Mutating a minibinder against PxpB

The surface this binder covers on PxpB, a subunit of 5-oxoprolinase, is made of several beta strands and the loops around them, with a mix of nonpolar, polar and charged side chains. The binder is a helical protein of 64 residues. Every structure and binding effect here is computed, and none is measured.

Target sequence: MDSRSDEPELHFSAMGEAALLCQTATAGLDLSEQERFWALADDIEREPGVREVVPGMNNLLVMFDPLNADPRALAALLTDRWASGKARAVAGKIVEVPVSYGGVDGEDLNWIAERAGLSVEEFVSLHAAGDYTVYALGSQPGFAYLGGLDMRLATPRRETPRPRVEAGSVIIGGAQAGVLSRTTPSGWHIIGRTELEFFNPEEAEPTLLLPGDKLWFVVKEIKA

Starting binder: DIDFLLEEAAELYKRFKKKGKDTKFVRSFLANLLQEAYDYYEEGYLSEEDYQSALEFAKKNFGF

The predicted pose of the binder on its target:
């Protein structure tokens, strides 16, 4: 289904006096919609009065100078540009992420696999086979929100977050896959760990992953 | 904790500016934090007072 399928309409929420949140009512993760938000971001980035444009998960945050931009006019412009149906695939790099699954490195793997009706080996095979794309960077430096998780692996977040989940933990939260860039509290489920470093503020490119990048999980080992 | 993450972003911003590095990454990081704060506020997980405090912090420290 191409440009003629269900075209989600943009909705706008004012965020204070100087930002608009631009989103659709689409539930779940949709890469084609994400590519449209990426194209919209590029298209509006240099408009007069626009300060910053930040793609999120199937949305767009537009920061503007209220002295030089009218938010109603900006919303109308965004709606017009969205209607073009323009989309931009990002030719991102491929990052291979070696993962030690299970054991102390993936303390939730066994029960999540059982919940899904899968053996641990089947679960890991499906997880590693995913076609993961970085949709957005999260609230932590270097933490990437990934689309591409097989829905059989989706697992609702914990009601009570763990107080400490180690940097490099390979995690699942709802329909999203991820890798923690820093040790932090988290309600996402831990299925493995990698030794790759995802954030280094001393580098010219401080995050390993950027929106549009592809991520391949590579099975290093599976522990009981 | 939004306040902790906002302070962390402010430290990165100052560090990048001091080194003459492009701050777009840090401003984008801040924008993502503000987007999450707004979502929490709309869903009732963050009070209006706390949300406005985050916006004021950002205006003061990042030049919005």
């Amino acid at each position: 289904m191409d440009s003629r399928s269900d075209e989600p309409e943009l909705h706008f929420s004012a965020m204070g006096e100087a930002a608009l949140l631009c989103q659709t009512a689409t539930a779940g993760l949709d890469l084609s919609e994400q590519e449209r938000f990426w194209a919209l971001a590029d298209d509006i980035e240099r408009e007069p009065g626009v300060r910053e444009v930040v793609p999120g998960m199937n949305n767009l945050l537009v920061m503007f100078d209220p002295l030089n931009a009218d938010p109603r006019a900006l919303a109308a412009l965004l709606t017009d540009r969205w209607a073009s149906g323009k989309a931009r695939a990002v030719a991102g790099k491929i990052v291979e992420v070696p993962v030690s699954y299970g054991g102390v490195d993936g303390e939730d793997l066994n029960w999540i696999a059982e919940r899904a009706g899968l053996s641990v080996e089947e679960f890991v095979s499906l997880h590693a086979a995913g076609d993961y794309t970085v949709y957005a960077l999260g609230s932590q430096p270097g933490f990437a929100y990934l689309g591409g998780l097989d829905m059989r692996l989706a697992t609702p977040r914990r009601e009570t977050p763990r107080p400490r989940v180690e940097a490099g933990s390979v995690i699942i939260g709802g329909a999203q896959a991820g890798v923690l860039s820093r040790t932090t509290p988290s309600g996402w489920h831990i299925i493995g760990r990698t030794e790759l470093e995802f954030f280094n503020p001393e580098e010219a490119e401080p995050t390993l992953l950027l929106p549009g990048d592809k991520l391949w999980f590579v099975v290093k080992e599976i522990k009981a | 904790d939004i306040d902790f993450l906002l302070e962390e972003a402010a430290e990165l911003y100052k560090r990048f500016k001091k080194k003459g590095k492009d701050t777009k990454f840090v401003r984008s990081f801040l924008a993502n934090l503000l987007q999450e704060a707004y979502d929490y506020y709309e869903e009732g997980y963050l009070s209006e007072e706390d949300y406005q405090s985050a916006l004021e912090f950002a205006k003061k420290n990042f030049g919005f």

The starting design has no reliable predicted position on the target. Each round makes one mutation in the best design so far and compares the two. Mutated positions always belong to the binder.

Round 1. What does E36Q do in helix 2? Prediction: it is neutral. Glutamine keeps the shape of glutamate without its charge, but neither version can be placed on the target with confidence, so there are no contacts to compare. The starting design stays.

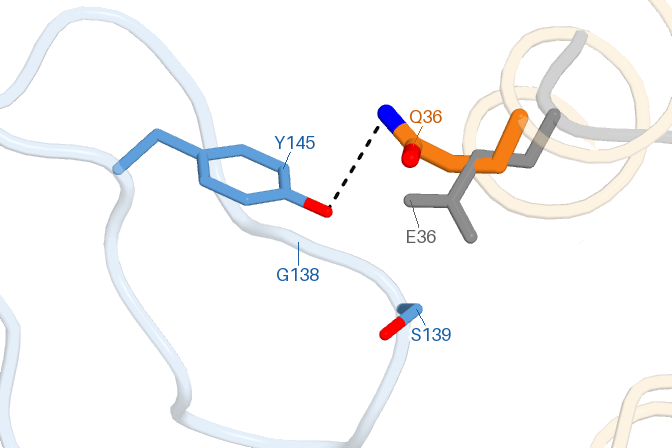
E36Q near target G138, S139 and Y145, with the old side chain in gray, the new one in orange and target residues in blue. In every panel, a dashed line is a polar contact in that particular model; a bond that most other predictions lack is treated as absent in the text.

Round 2. How does F29H, also in helix 2, fare? Prediction: it comes out about level. The ring becomes smaller and more polar, and the binder's position is still uncertain. E36 and F29 both remain as they began.

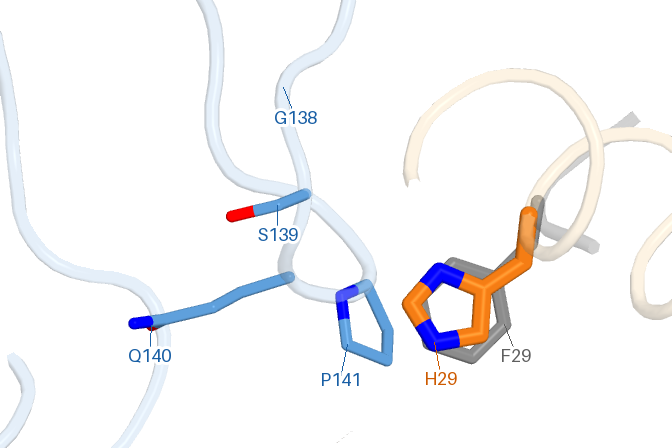
F29H with target G138, S139, Q140 and P141.

Round 3. What happens when E8R reverses a charge in helix 1? Prediction: the modelled interaction is essentially unchanged. With no dependable binding mode before or after, this says little about which charge suits the position. The mutation is not kept.

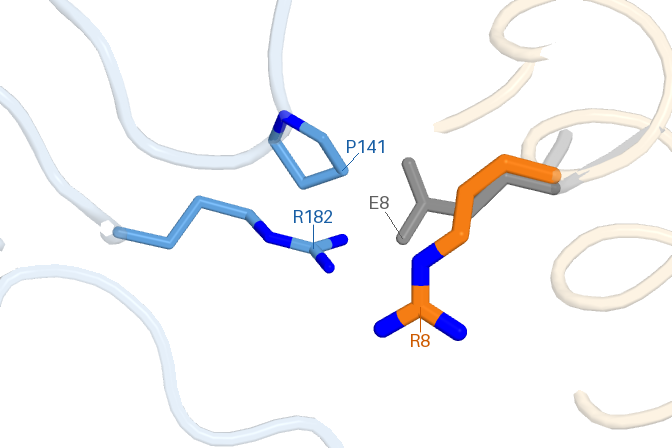
E8R with target P141 and R182.

Round 4. What about a nonpolar side chain there, with E8L? Prediction: it is predicted to be neutral. Leucine leaves the placement as unresolved as glutamate does, and the starting design is still the best so far.

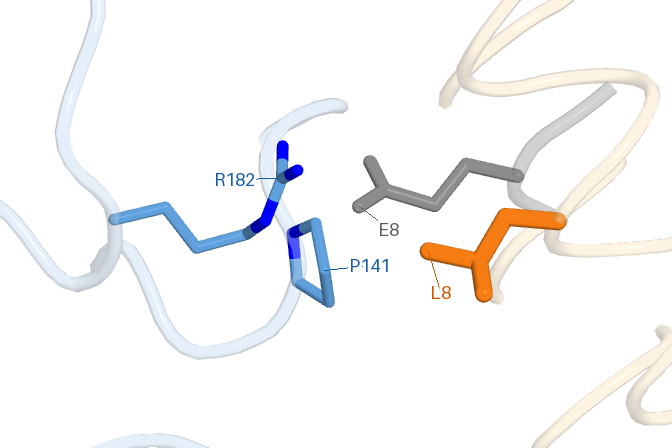
E8L with target P141 and R182.

Round 5. What is the effect of K21H, in the loop between the first two helices? Prediction: it comes out ahead. The binder now has an interpretable pose, with H21 brushing target E202, E203 and A204. Such light contact does not explain the gain, especially as lysine would seem a natural partner for glutamates. H21 is carried forward.

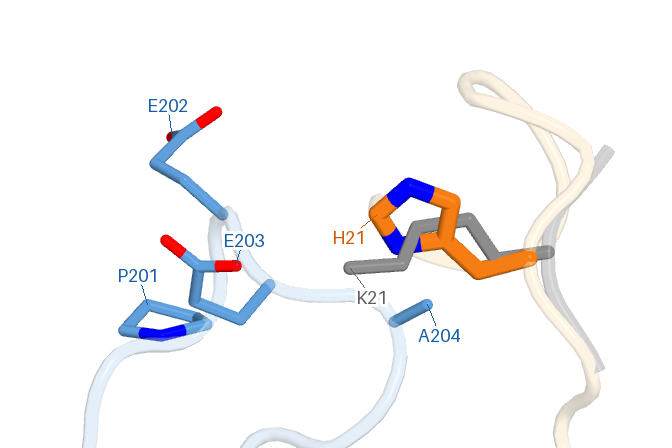
K21H with target P201, E202, E203 and A204.

Round 6. In this new background, what does E8Q do? Prediction: it is predicted to be deleterious. Binder E8 forms a salt bridge with target R182, whereas Q8 holds no lasting contact, although binder L12 picks up target P141. The negative charge probably matters once the binder is in place. That would fit the neutral results for arginine and leucine, which came before there was a settled pose. E8 stays.

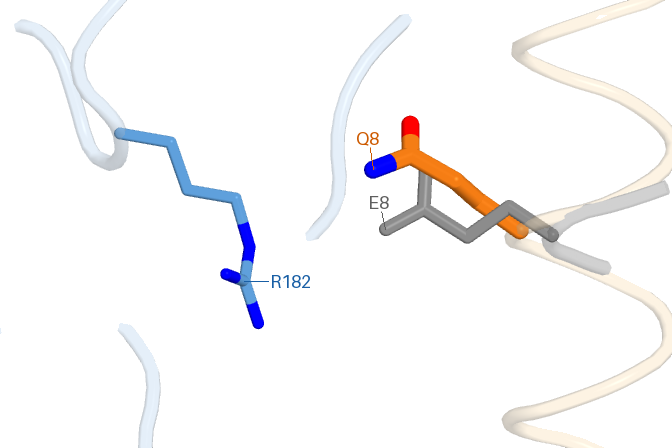
E8Q with target R182.

Round 7. How does F16M in helix 1 compare? Prediction: the modelled interaction gets weaker. Binder F16 rests against target P206, and with methionine the whole placement becomes uncertain again. Aromatic rings stack well against proline, and a flexible chain may be a poor substitute for that flat face. F16 is retained.

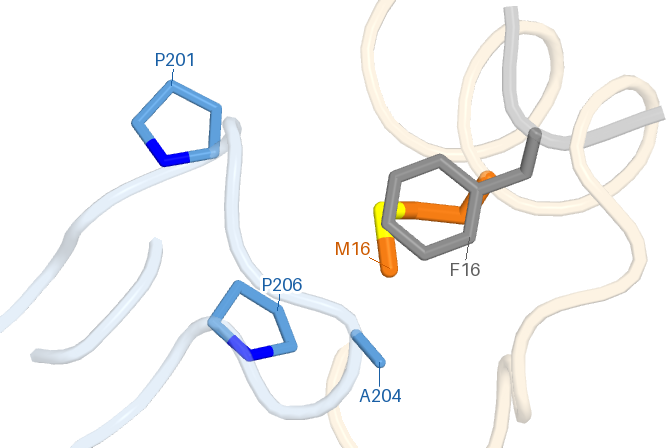
F16M with target P201, A204 and P206.

Round 8. What follows from Y51R in helix 3? Prediction: it is inferior by the score. Binder Y51 only grazes target M15 and G16, yet the arginine variant has no trustworthy pose. The contacts offer little explanation, though the tyrosine might help support the binder's own fold. It stays.

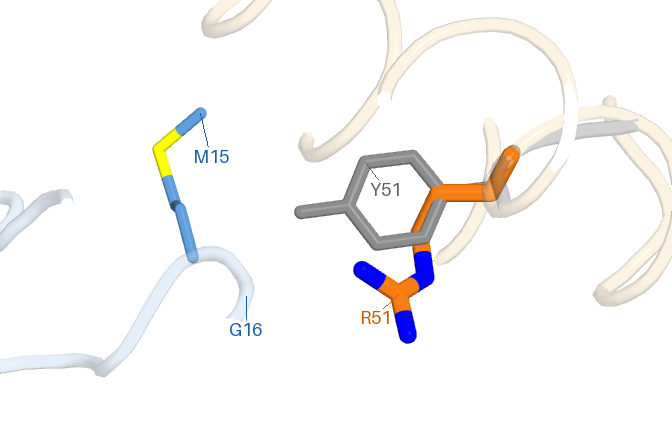
Y51R with target M15 and G16, the variant laid onto the earlier design's pose.

Round 9. What does exchanging one positive residue for another, R27K in helix 2, do? Prediction: it is predicted to boost binding. Binder R27 lies against target E52 and forms a salt bridge with it. Lysine keeps both interactions and also reaches target V54 and M63, so better nonpolar contact may be the benefit.

The pose shifts too. Binder F25 meets target L137, binder A31 moves from target V54 to L61, and binder N32 trades contact with target G138 for a hydrogen bond to the backbone of target M57. Binder K24 loses its salt bridge to target E52. K27 joins H21 in the best design so far.

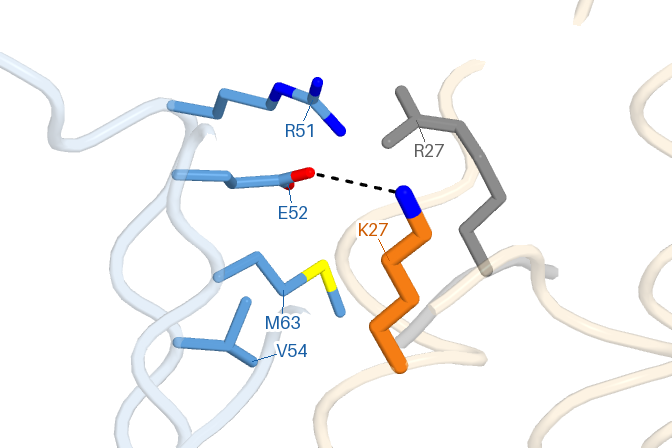
R27K with target R51, E52, V54 and M63.

Round 10. What happens with N32L, midway along helix 2? Prediction: it comes out behind. Binder N32 hydrogen-bonds to target N59 and to the backbone of target M57 and L137. Leucine is similar in size but cannot make these bonds, and simply sits against target G138. Several contacts elsewhere also go, including binder K27 with target V54. The exposed backbone here seems to favor a polar partner, so N32 remains.

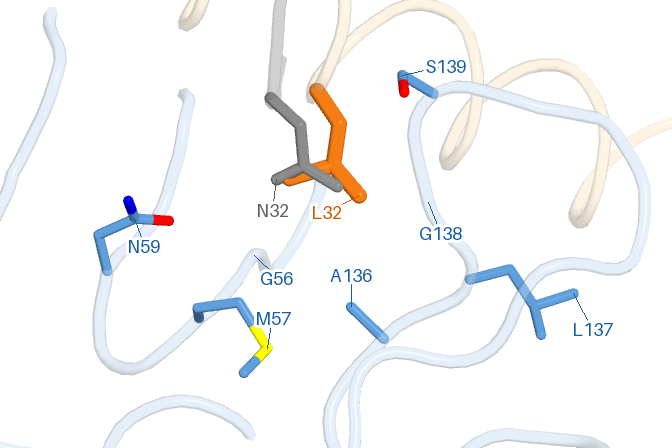
N32L with target G56, M57, N59, A136, L137, G138 and S139.

Round 11. How does K24R, early in helix 2, fare? Prediction: it is predicted to diminish binding. Binder K24 skims target E52, V53 and V54, while arginine finds no steady partner. The binder moves, gaining some contacts but pulling its K27 off target V54 and M63 and its F25 off target L137. Since the charge is unchanged, that rearrangement is a plausible cause. K24 is kept.

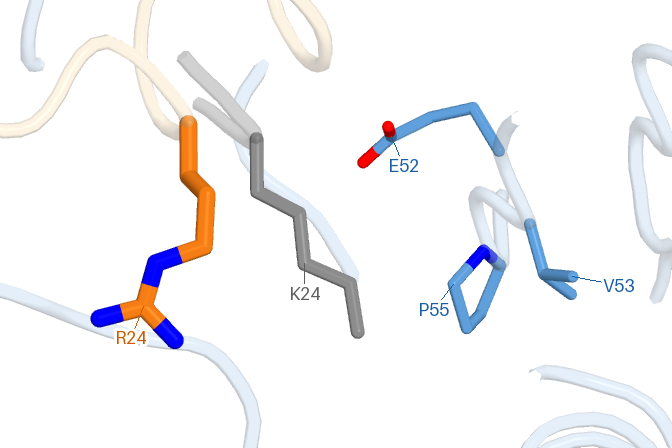
K24R with target E52, V53 and P55.

Round 12. What does a larger side chain in helix 1, L5F, bring? Prediction: the modelled interaction gets much weaker. Binder L5 makes only glancing contact with target S139. Phenylalanine leans on target Q140, and binder F29 and L33 gain contacts on the same loop. These additions do not account for the large drop, a reminder that touching more of the target need not mean fitting it better. L5 stays.

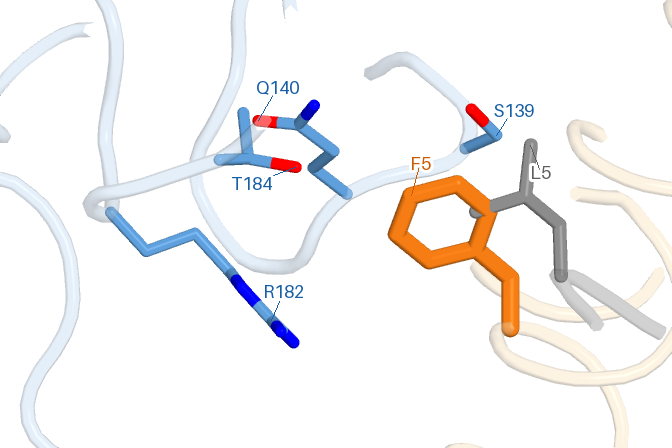
L5F with target S139, Q140, R182 and T184.

Round 13. What is the effect of adding a hydroxyl to helix 2 with A31S? Prediction: it is deleterious. Binder A31 nestles against target L61, while serine instead hydrogen-bonds to target N59. Binder N32 loses its own bond to that residue, and binder D39 loses one to target Q23, though binder E36 gains one to target S139. Serine may be competing with its neighbor while giving up a useful nonpolar contact. Alanine is retained.

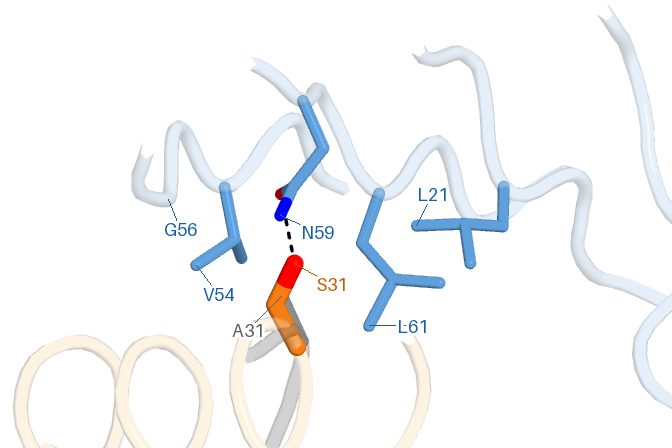
A31S with target L21, V54, G56, N59 and L61.

Round 14. How does a short polar residue do at position 27, with K27S? Prediction: it comes out behind. Serine still touches target E52, with a hydrogen bond replacing the salt bridge, but it no longer reaches target V54 or M63. Binder N32 also loses its bonds to target M57 and N59. The shorter reach is a likely cost, and K27 stays for the next round.

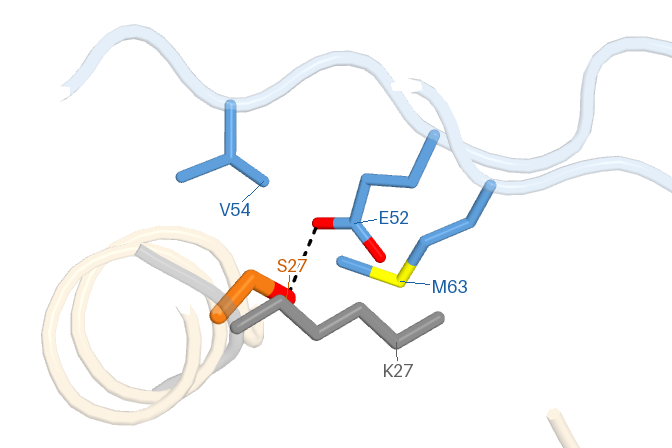
K27S with target E52, V54 and M63.

Round 15. What does D39Q do, farther along helix 2? Prediction: it is inferior by the score. Binder D39 hydrogen-bonds to target Q23, whereas the longer, neutral glutamine makes no persistent contact. Binder Q35 and Y38 gain contacts, but binder K27 again slips off target V54 and M63. Aspartate may help hold the helix in this pose, and it is kept.

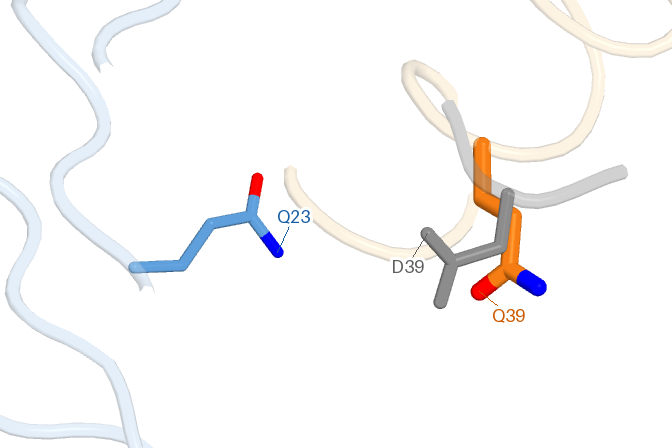
D39Q with target Q23.

Round 16. What about a large aromatic residue at position 27, with K27W? Prediction: it is predicted to be strongly beneficial. Tryptophan gives up the salt bridge to target E52 and the contact with target V54, and lies across target R51, E52 and M63. Its broad ring suits methionine and the carbon stems of charged side chains. Across arginine, lysine, serine and tryptophan, the favored substitutions are those that reach target M63, suggesting that coverage matters more than charge.

A shift in pose may contribute as well. Binder Y13 now hydrogen-bonds to target R51 and binder F16 meets target P201, while binder N32 lets go of target M57 and N59. The gain comes even though binder K17 ends up near target R51, a like charge. W27 is carried forward.

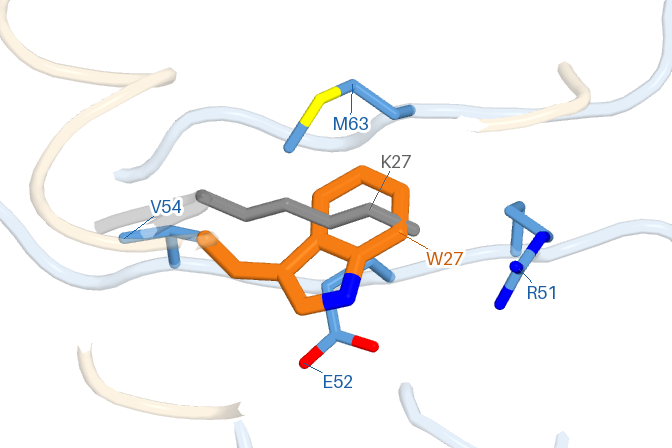
K27W with target R51, E52, V54 and M63.

Round 17. How does Q35S in helix 2 compare? Prediction: it comes out far behind. Binder Q35 lies along target L21 and hydrogen-bonds to target N59, while serine only brushes target M15 and L21. Glutamine appears to do two jobs, with its stem covering a nonpolar residue and its amide reaching a polar one. Serine looks too short for either, so Q35 remains.

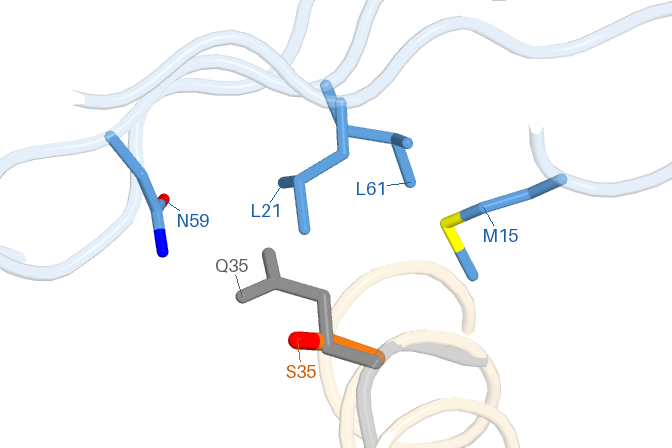
Q35S with target M15, L21, N59 and L61.

Round 18. What does Y38V do, one helical turn away? Prediction: the modelled interaction gets much weaker. Binder Y38 covers target S13, M15 and L21 and hydrogen-bonds to target S13. Valine keeps only the contact with target M15. Farther off, binder Y13 and W27 both lose hold of target R51, which suggests that Y38 helps seat the whole binder. Valine is also less suited to a helix. Y38 stays.

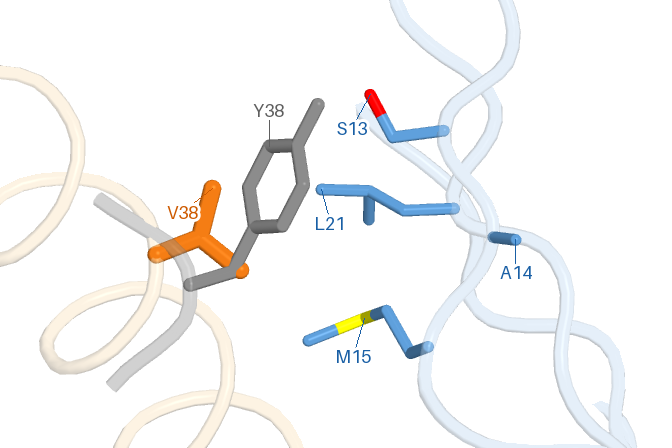
Y38V with target S13, A14, M15 and L21.

The best design overall is the one from round 16. It carries K21H and R27W, the latter reached by way of lysine. It is far superior to the start by the score, and its interface is predicted with confidence.

Final binder: DIDFLLEEAAELYKRFKKKGHDTKFVWSFLANLLQEAYDYYEEGYLSEEDYQSALEFAKKNFGF

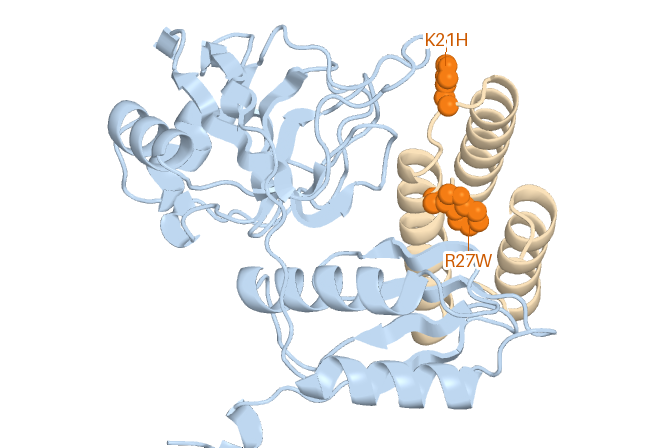
The whole final complex, with the target in pale blue, the binder in pale orange and the side chains that differ from the start as orange spheres.

So what does this target want from a binder? The predictions favor an interface carried by helix 2. At binder position 27 they favor a broad aromatic ring over target R51, E52 and M63. Position 31 prefers small, nonpolar alanine against target V54 and L61. Position 32 prefers a polar amide, which in the final model bonds to target Y145 and the backbone of target S139. Binder Q35 and Y38 combine reach with a polar tip, covering target L21 while bonding to target N59 and S13 respectively.

Around that core, the predictions favor an acid at binder position 8 facing target R182, an aromatic at 16 against target P201 and P206, and histidine at 21 beside target A204. Binder F25 and F29 also sit on proline-containing target loops, and binder F64 meets target A18, R51 and M63, though no round establishes how much these add.

The changes to avoid, by these predictions, are above all shortening binder Q35 or Y38 and putting phenylalanine at position 5. Serine at 27 or 31, leucine at 32, glutamine at 39 and arginine at 24 or 51 are also disfavored in the backgrounds tried. Throughout, the predictions favor side chains that fit the surface, and an extra contact or hydrogen bond alone is no guarantee of a gain.